Client: The target is a DUF4937 domain-containing protein from Lentzea: MLIKWVRCEVTDPAAFDRGQRGWGALAGLPGFLGQRGGWGEQGIAHVVAFWRSADDHAAFLAGPHDALAAAQRGTYGEIEVRLFEGDPALVASDLRCVTGEVVALEPSWTVPPAV

The starting minibinder is: SAEEEAIEELVAAAIAEMAAEDDDEDAEYEVEPEYADDEETGERALIAVEVIRYRGGRPTEMYTIPKQPRENLSPSQRRALERFIN

Predicted structure:
Amino acid sequence: MLIKWVRCEVTDPAAFDRGQRGWGALAGLPGFLGQRGGWGEQGIAHVVAFWRSADDHAAFLAGPHDALAAAQRGTYGEIEVRLFEGDPALVASDLRCVTGEVVALEPSWTVPPAV
Amino acid sequence: SAEEEAIEELVAAAIAEMAAEDDDEDAEYEVEPEYADDEETGERALIAVEVIRYRGGRPTEMYTIPKQPRENLSPSQRRALERFIN
């Protein structure tokens, strides 16, 4: 299972939040297993996504990703992205296990997998 | 060159972070620079560096770091950075 951890230094929190609410289309994508996110310390946003495979994630990047990402244009400065293999148990775990800090979850940023 | 130095700095930082989280002396790393074109001039610029960690010949982690500072990138080159969010 693939874990994607996105860490942003947010410059416009209200605009970033509005854009981050717009990722609901993920729910229907092949191999998407969920996404959660929220606020860390000092203006840091964390988003953690779970994918069945690297191939499914690559199809997402080649397909709908860029249209969804456009809504957050200009809302953050620094960004770091990590993709790594992880234990499936992490899908339901505290995001601290991934990010290394407490994440104040934003329920509106949560995208569950399709039923 | 300045580009090579920027790549080396980003690579060193990424490797240091990966090693700090999971110290594996036998780990190997591959570096893939990412570029985007200026749509008006055709000029290519470095926009990010991907560092891929290998264990036993298999990729186990990738760390993508956008180039900083961004003021030297055109609007179309800066838009290419959007592919890293989520």

Consultant: All structures and outcomes here are computed, not measured, with binding changes reflecting how a structure prediction model scores each variant's interface.

Client: What does R83H do in the binder's second helix?

Consultant: It ranks worse than the start. R83 only grazes the target's L61, H65 and D66, and the histidine variant has no reliable placement, so the cause is unclear.

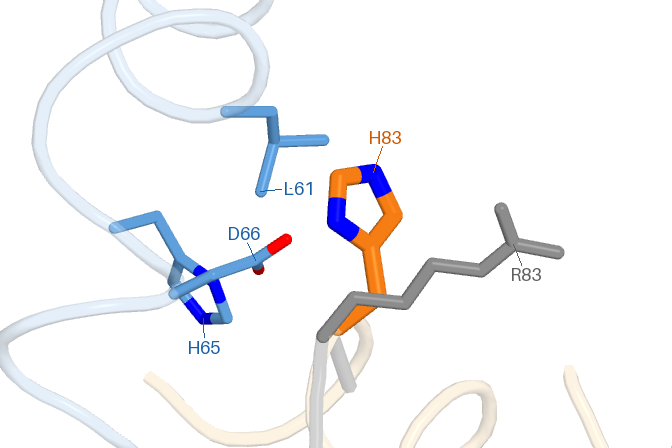
R83H near target L61, H65 and D66, with the old side chain gray, the new orange and target residues blue. These views use one predicted model apiece and draw its polar contacts as dashes; the discussion ignores those that don't recur across predictions.

Client: And R83I with the loop swap R70K?

Consultant: The pair is inferior by the score. R70 originally hydrogen-bonds to the backbone of target G77. The variant cannot be docked with confidence, and neither swap can be singled out.

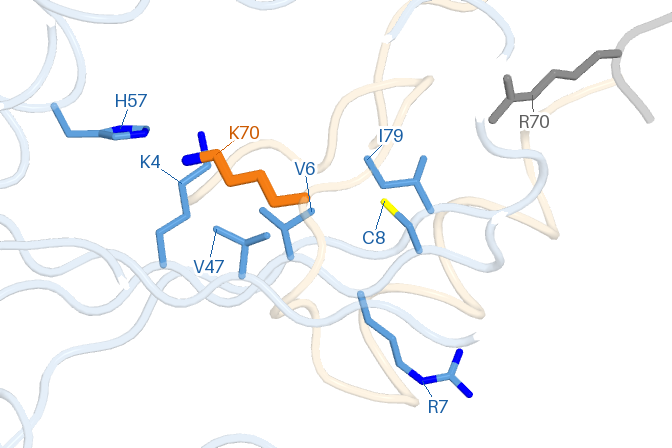
R70K overlaid on the earlier pose, near target K4, V6, C8 and I79.

Client: What about P66V in the third strand?

Consultant: It ranks far better and becomes the incumbent. Both residues rest against target I79, but valine adds a backbone hydrogen bond to it. Proline lacks an amide hydrogen, so replacing it plausibly extends the pairing between binder and target strands. Binder K67 and F84 also gain contacts, though E17, T60 and R70 lose some.

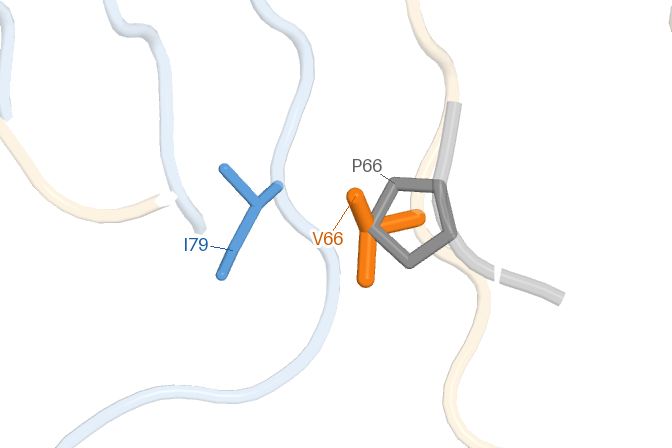
P66V beside target I79.

Client: Suppose we add M62I in that strand and F84R in the second helix?

Consultant: That is predicted to be very harmful, leaving no dependable binding geometry. In the incumbent, M62 pairs with target L83 and F84 lies against target I79. A charge may suit that greasy spot poorly, but this variant cannot separate the swaps.

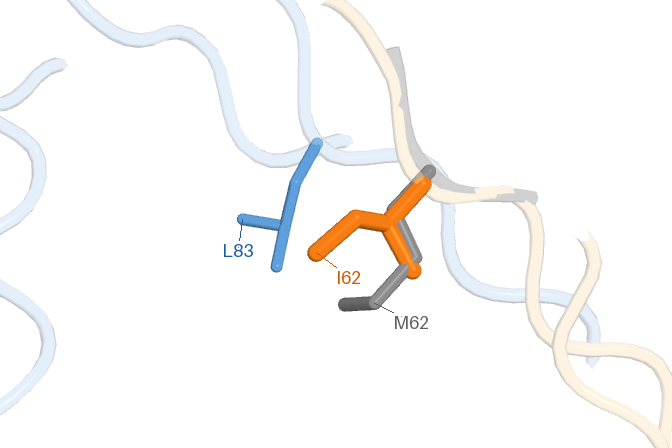
M62I beside target L83.

Client: How about V66L with E82A in the second helix?

Consultant: They rank far worse. Alanine forfeits the salt bridge to target R73, although its backbone bonds to target Y76. The binder also shifts, with L66 pairing with target V81 instead of I79. Either the slipped strand or the lost charge could be responsible.

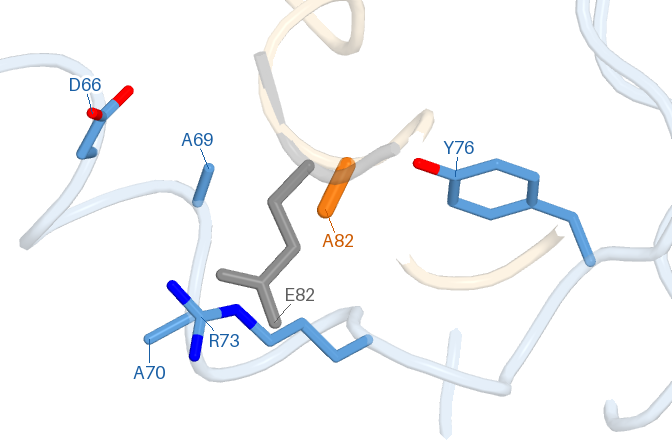
E82A near target A69, R73 and Y76.

Client: What of F84T with N86E at the binder's tail?

Consultant: These are expected to hurt badly, and the placement becomes uncertain. Besides F84's contact, the incumbent has N86 hydrogen-bonding to the target's K4, Q20, Q35 and Q72 and leaning on W23. Glutamate's side chain cannot donate hydrogen bonds as asparagine's does, which may contribute.

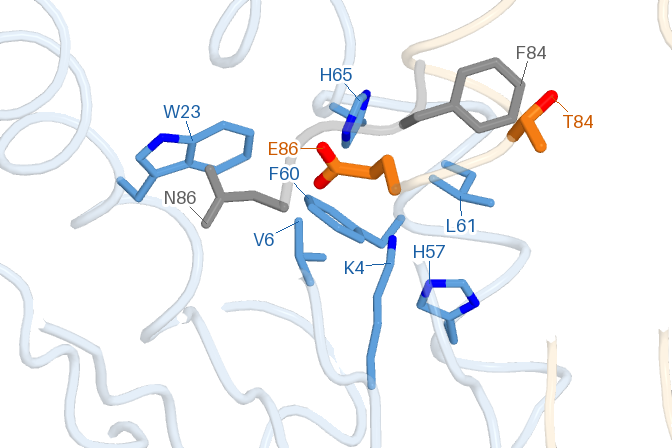
N86E and F84T overlaid on the earlier pose, near target K4, W23 and H65.

Client: And F84I with its neighbor I85V?

Consultant: The variant is far inferior by the score, with no trustworthy pose. I85 normally nestles against target Y76 and I79, its backbone bonding to H65. Both replacements are hydrophobic but smaller, suggesting that size or shape matters here.

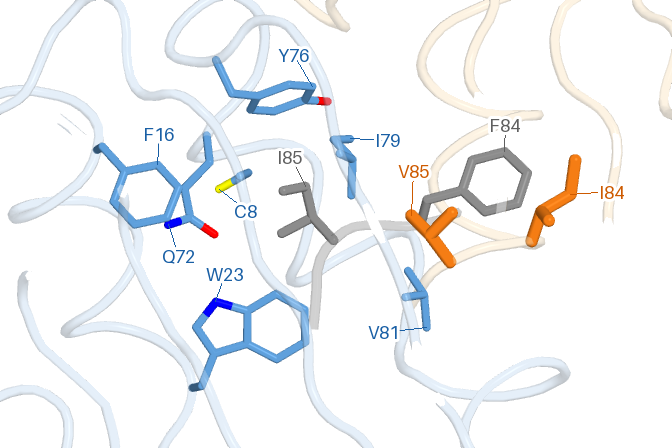
I85V and F84I overlaid on the earlier pose, near target F16, Y76 and I79.

Client: What does Y63F do in the third strand?

Consultant: It is predicted to be harmless, without displacing the incumbent. The hydrogen bond to target E80 goes, while the ring still lies across target E80 and R82. The hydroxyl appears dispensable.

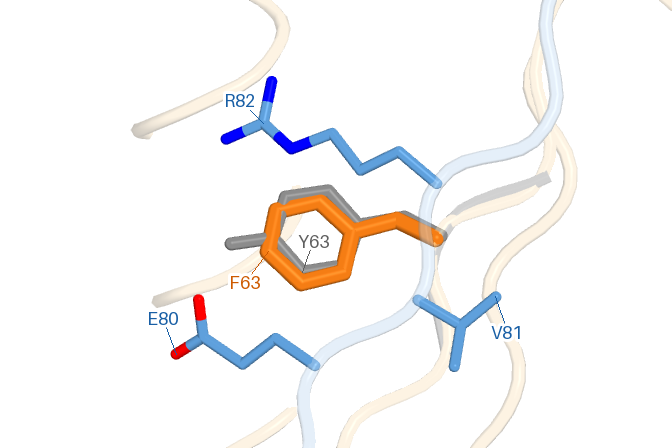
Y63F beside target E80, V81 and R82.

Client: How do E82V and F84H fare?

Consultant: Together they rank far worse. Histidine still touches target I79. Valine meets target A69, R73 and Y76 but cannot form the salt bridge, and binder Y63 loses hold of target E80. As with E82A, a lost charge accompanies the decline, again alongside another swap.

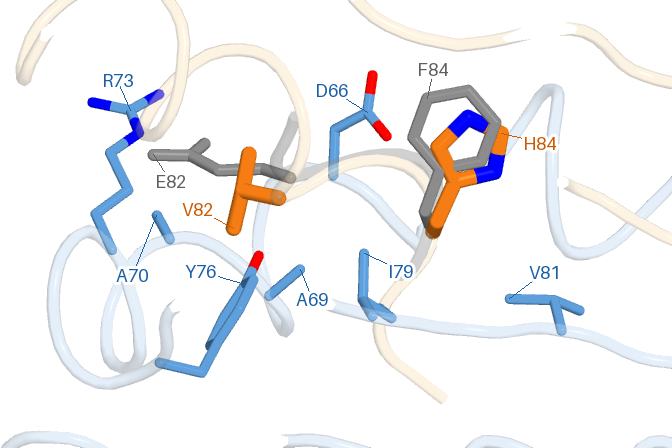
E82V and F84H near target A69, R73, Y76 and I79.

Client: What about K67A in the third strand?

Consultant: It is expected to hurt. Lysine lies along target E78, whereas alanine makes no lasting contact. A long, positive side chain probably suits that acidic neighbor.

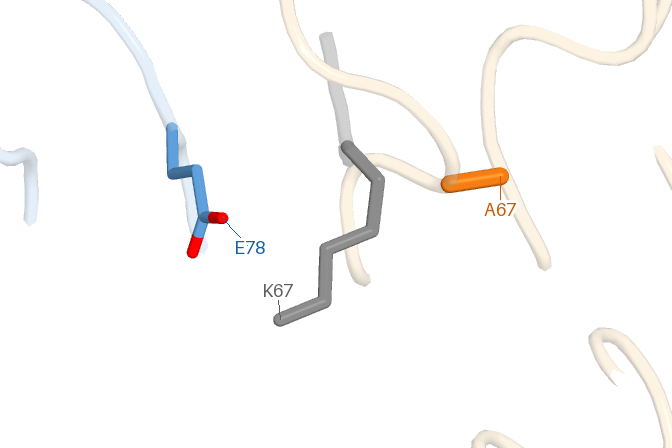
K67A beside target E78.

Client: And E17W in the first helix?

Consultant: It ranks worse. Tryptophan settles against target R82, which glutamate hardly reached, but binder E21 loses its salt bridge to that arginine. The bulky ring may disrupt a more useful interaction than it adds.

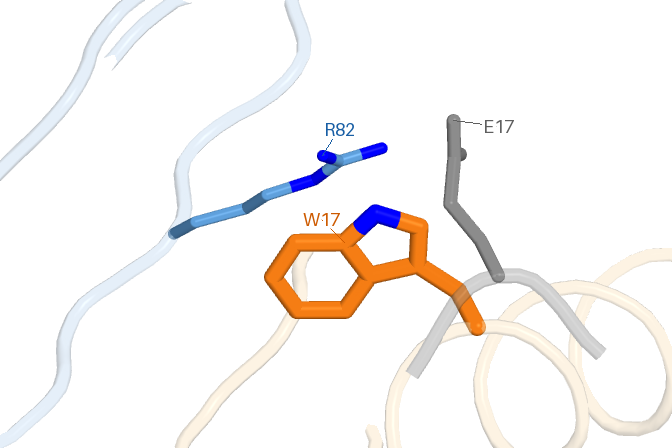
E17W beside target R82.

Client: What happens with the loop swaps Q68D and I85G?

Consultant: They are predicted to be very harmful. Aspartate touches target G77, where glutamine had no persistent partner. Glycine's backbone bonds to target K4 instead of H65, and the packing against target Y76 and I79 disappears. Emptying that hydrophobic site is a plausible cause, though untested alone.

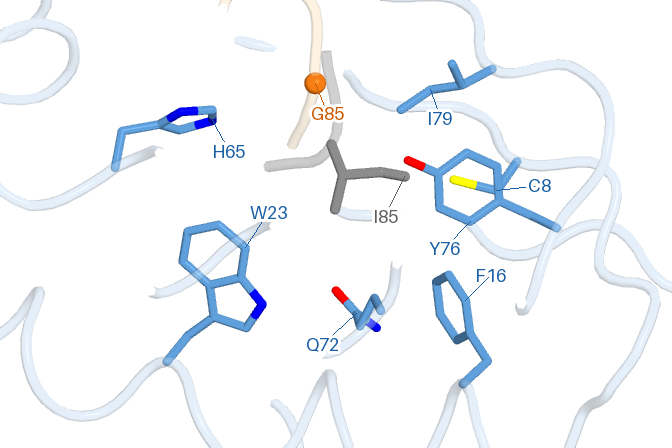
I85G near target H65, Y76 and I79.

Client: What about M62I by itself?

Consultant: It is superior by the score and becomes the incumbent. Isoleucine keeps the backbone bond to target L83 but loses methionine's side-chain contact, so contacts do not explain the gain. Its beta-branched shape may favor the strand. This also points to F84R as the problem in the earlier pair.

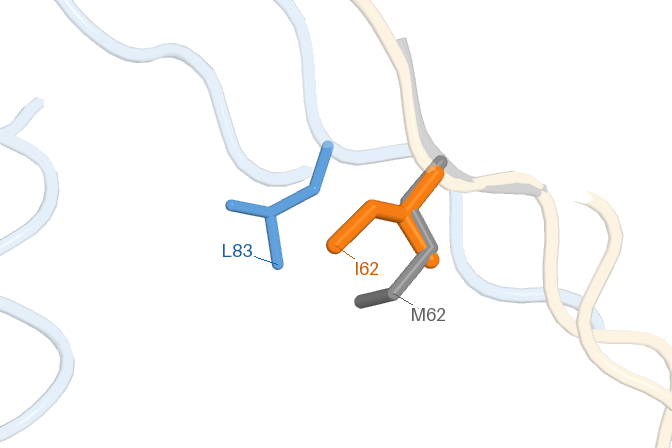
M62I beside target L83.

Client: And A13R in the first helix with L81I in the second?

Consultant: The pair is expected to help, and both swaps join the incumbent. Alanine had no stable contact, while arginine forms salt bridges with target E78 and E80. Position 81 only brushes target Y76 and I79 either way. Elsewhere, binder R83 gains a salt bridge to target D66, and F84 leaves target I79. Charge complementarity is an appealing explanation, but neither swap is isolated.

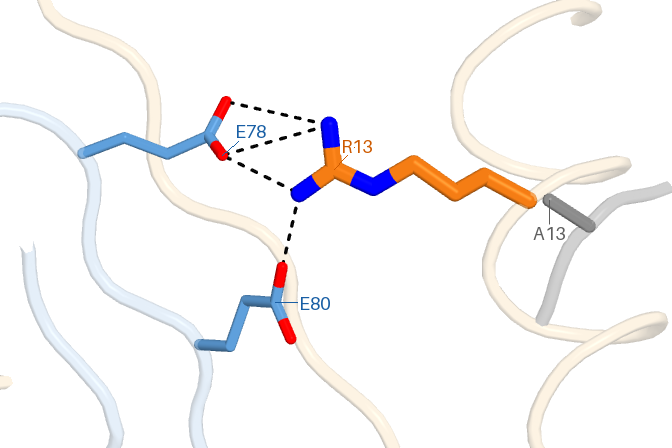
A13R beside target E78 and E80.

Client: What does the loop swap E25P do?

Consultant: It ranks about the same, so the incumbent stays. Neither residue engages the target steadily, which fits the neutral result.

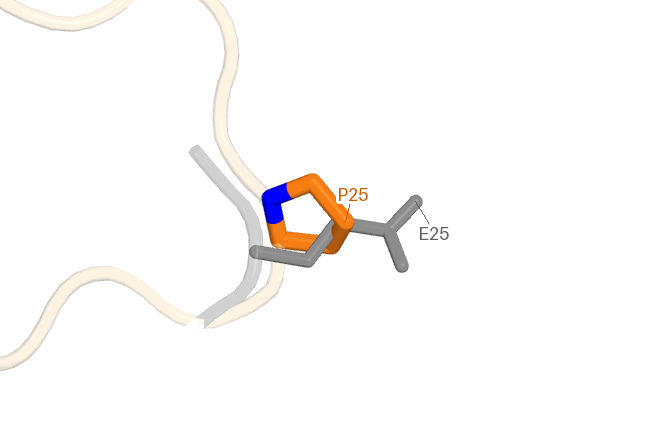
E25P, with no target residue close enough to be drawn.

Client: And Y63F on this incumbent?

Consultant: It is again predicted to be harmless and is not carried forward. The ring keeps its contacts with target E80 and R82, and losing the hydrogen bond makes little difference.

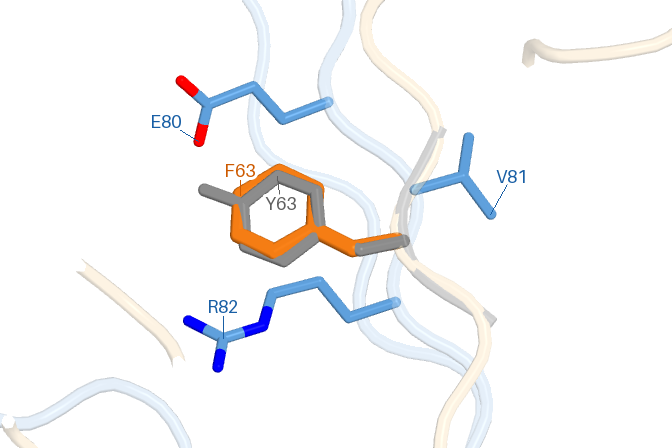
Y63F beside target E80, V81 and R82.

Client: Which design is best overall?

Consultant: The one carrying A13R, M62I, P66V and L81I, which ranks far better than the start and has a confidently predicted interface: SAEEEAIEELVARAIAEMAAEDDDEDAEYEVEPEYADDEETGERALIAVEVIRYRGGRPTEIYTIVKQPRENLSPSQRRAIERFIN

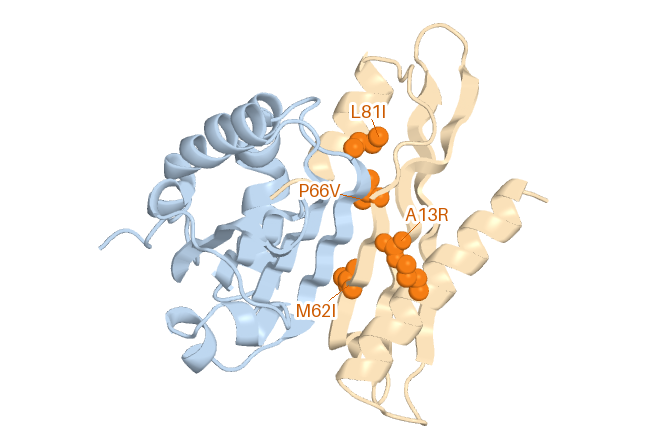
The final complex, with the target pale blue, the binder pale orange and changed side chains as orange spheres.

Client: What does this target want from a binder?

Consultant: The predictions favor a strand whose positions 62, 64 and 66 pair with the backbone of target L83, V81 and I79. Beta-branched residues suit it, and either tyrosine or phenylalanine serves at 63.

Around that strand, they favor complementary charges: binder R13 and K67 near target E78, E21 and E61 at target R82, E82 at target R73, and R83 at target D66. At the tail, the best design sets hydrophobic I85 against target Y76 and I79, with polar N86 bonding to target K4, Q20 and Q72.

They argue against proline at binder position 66, alanine at 67, tryptophan at 17 and histidine at 83. Replacing E82, F84, I85 or N86 also looks risky, although that evidence comes from paired swaps.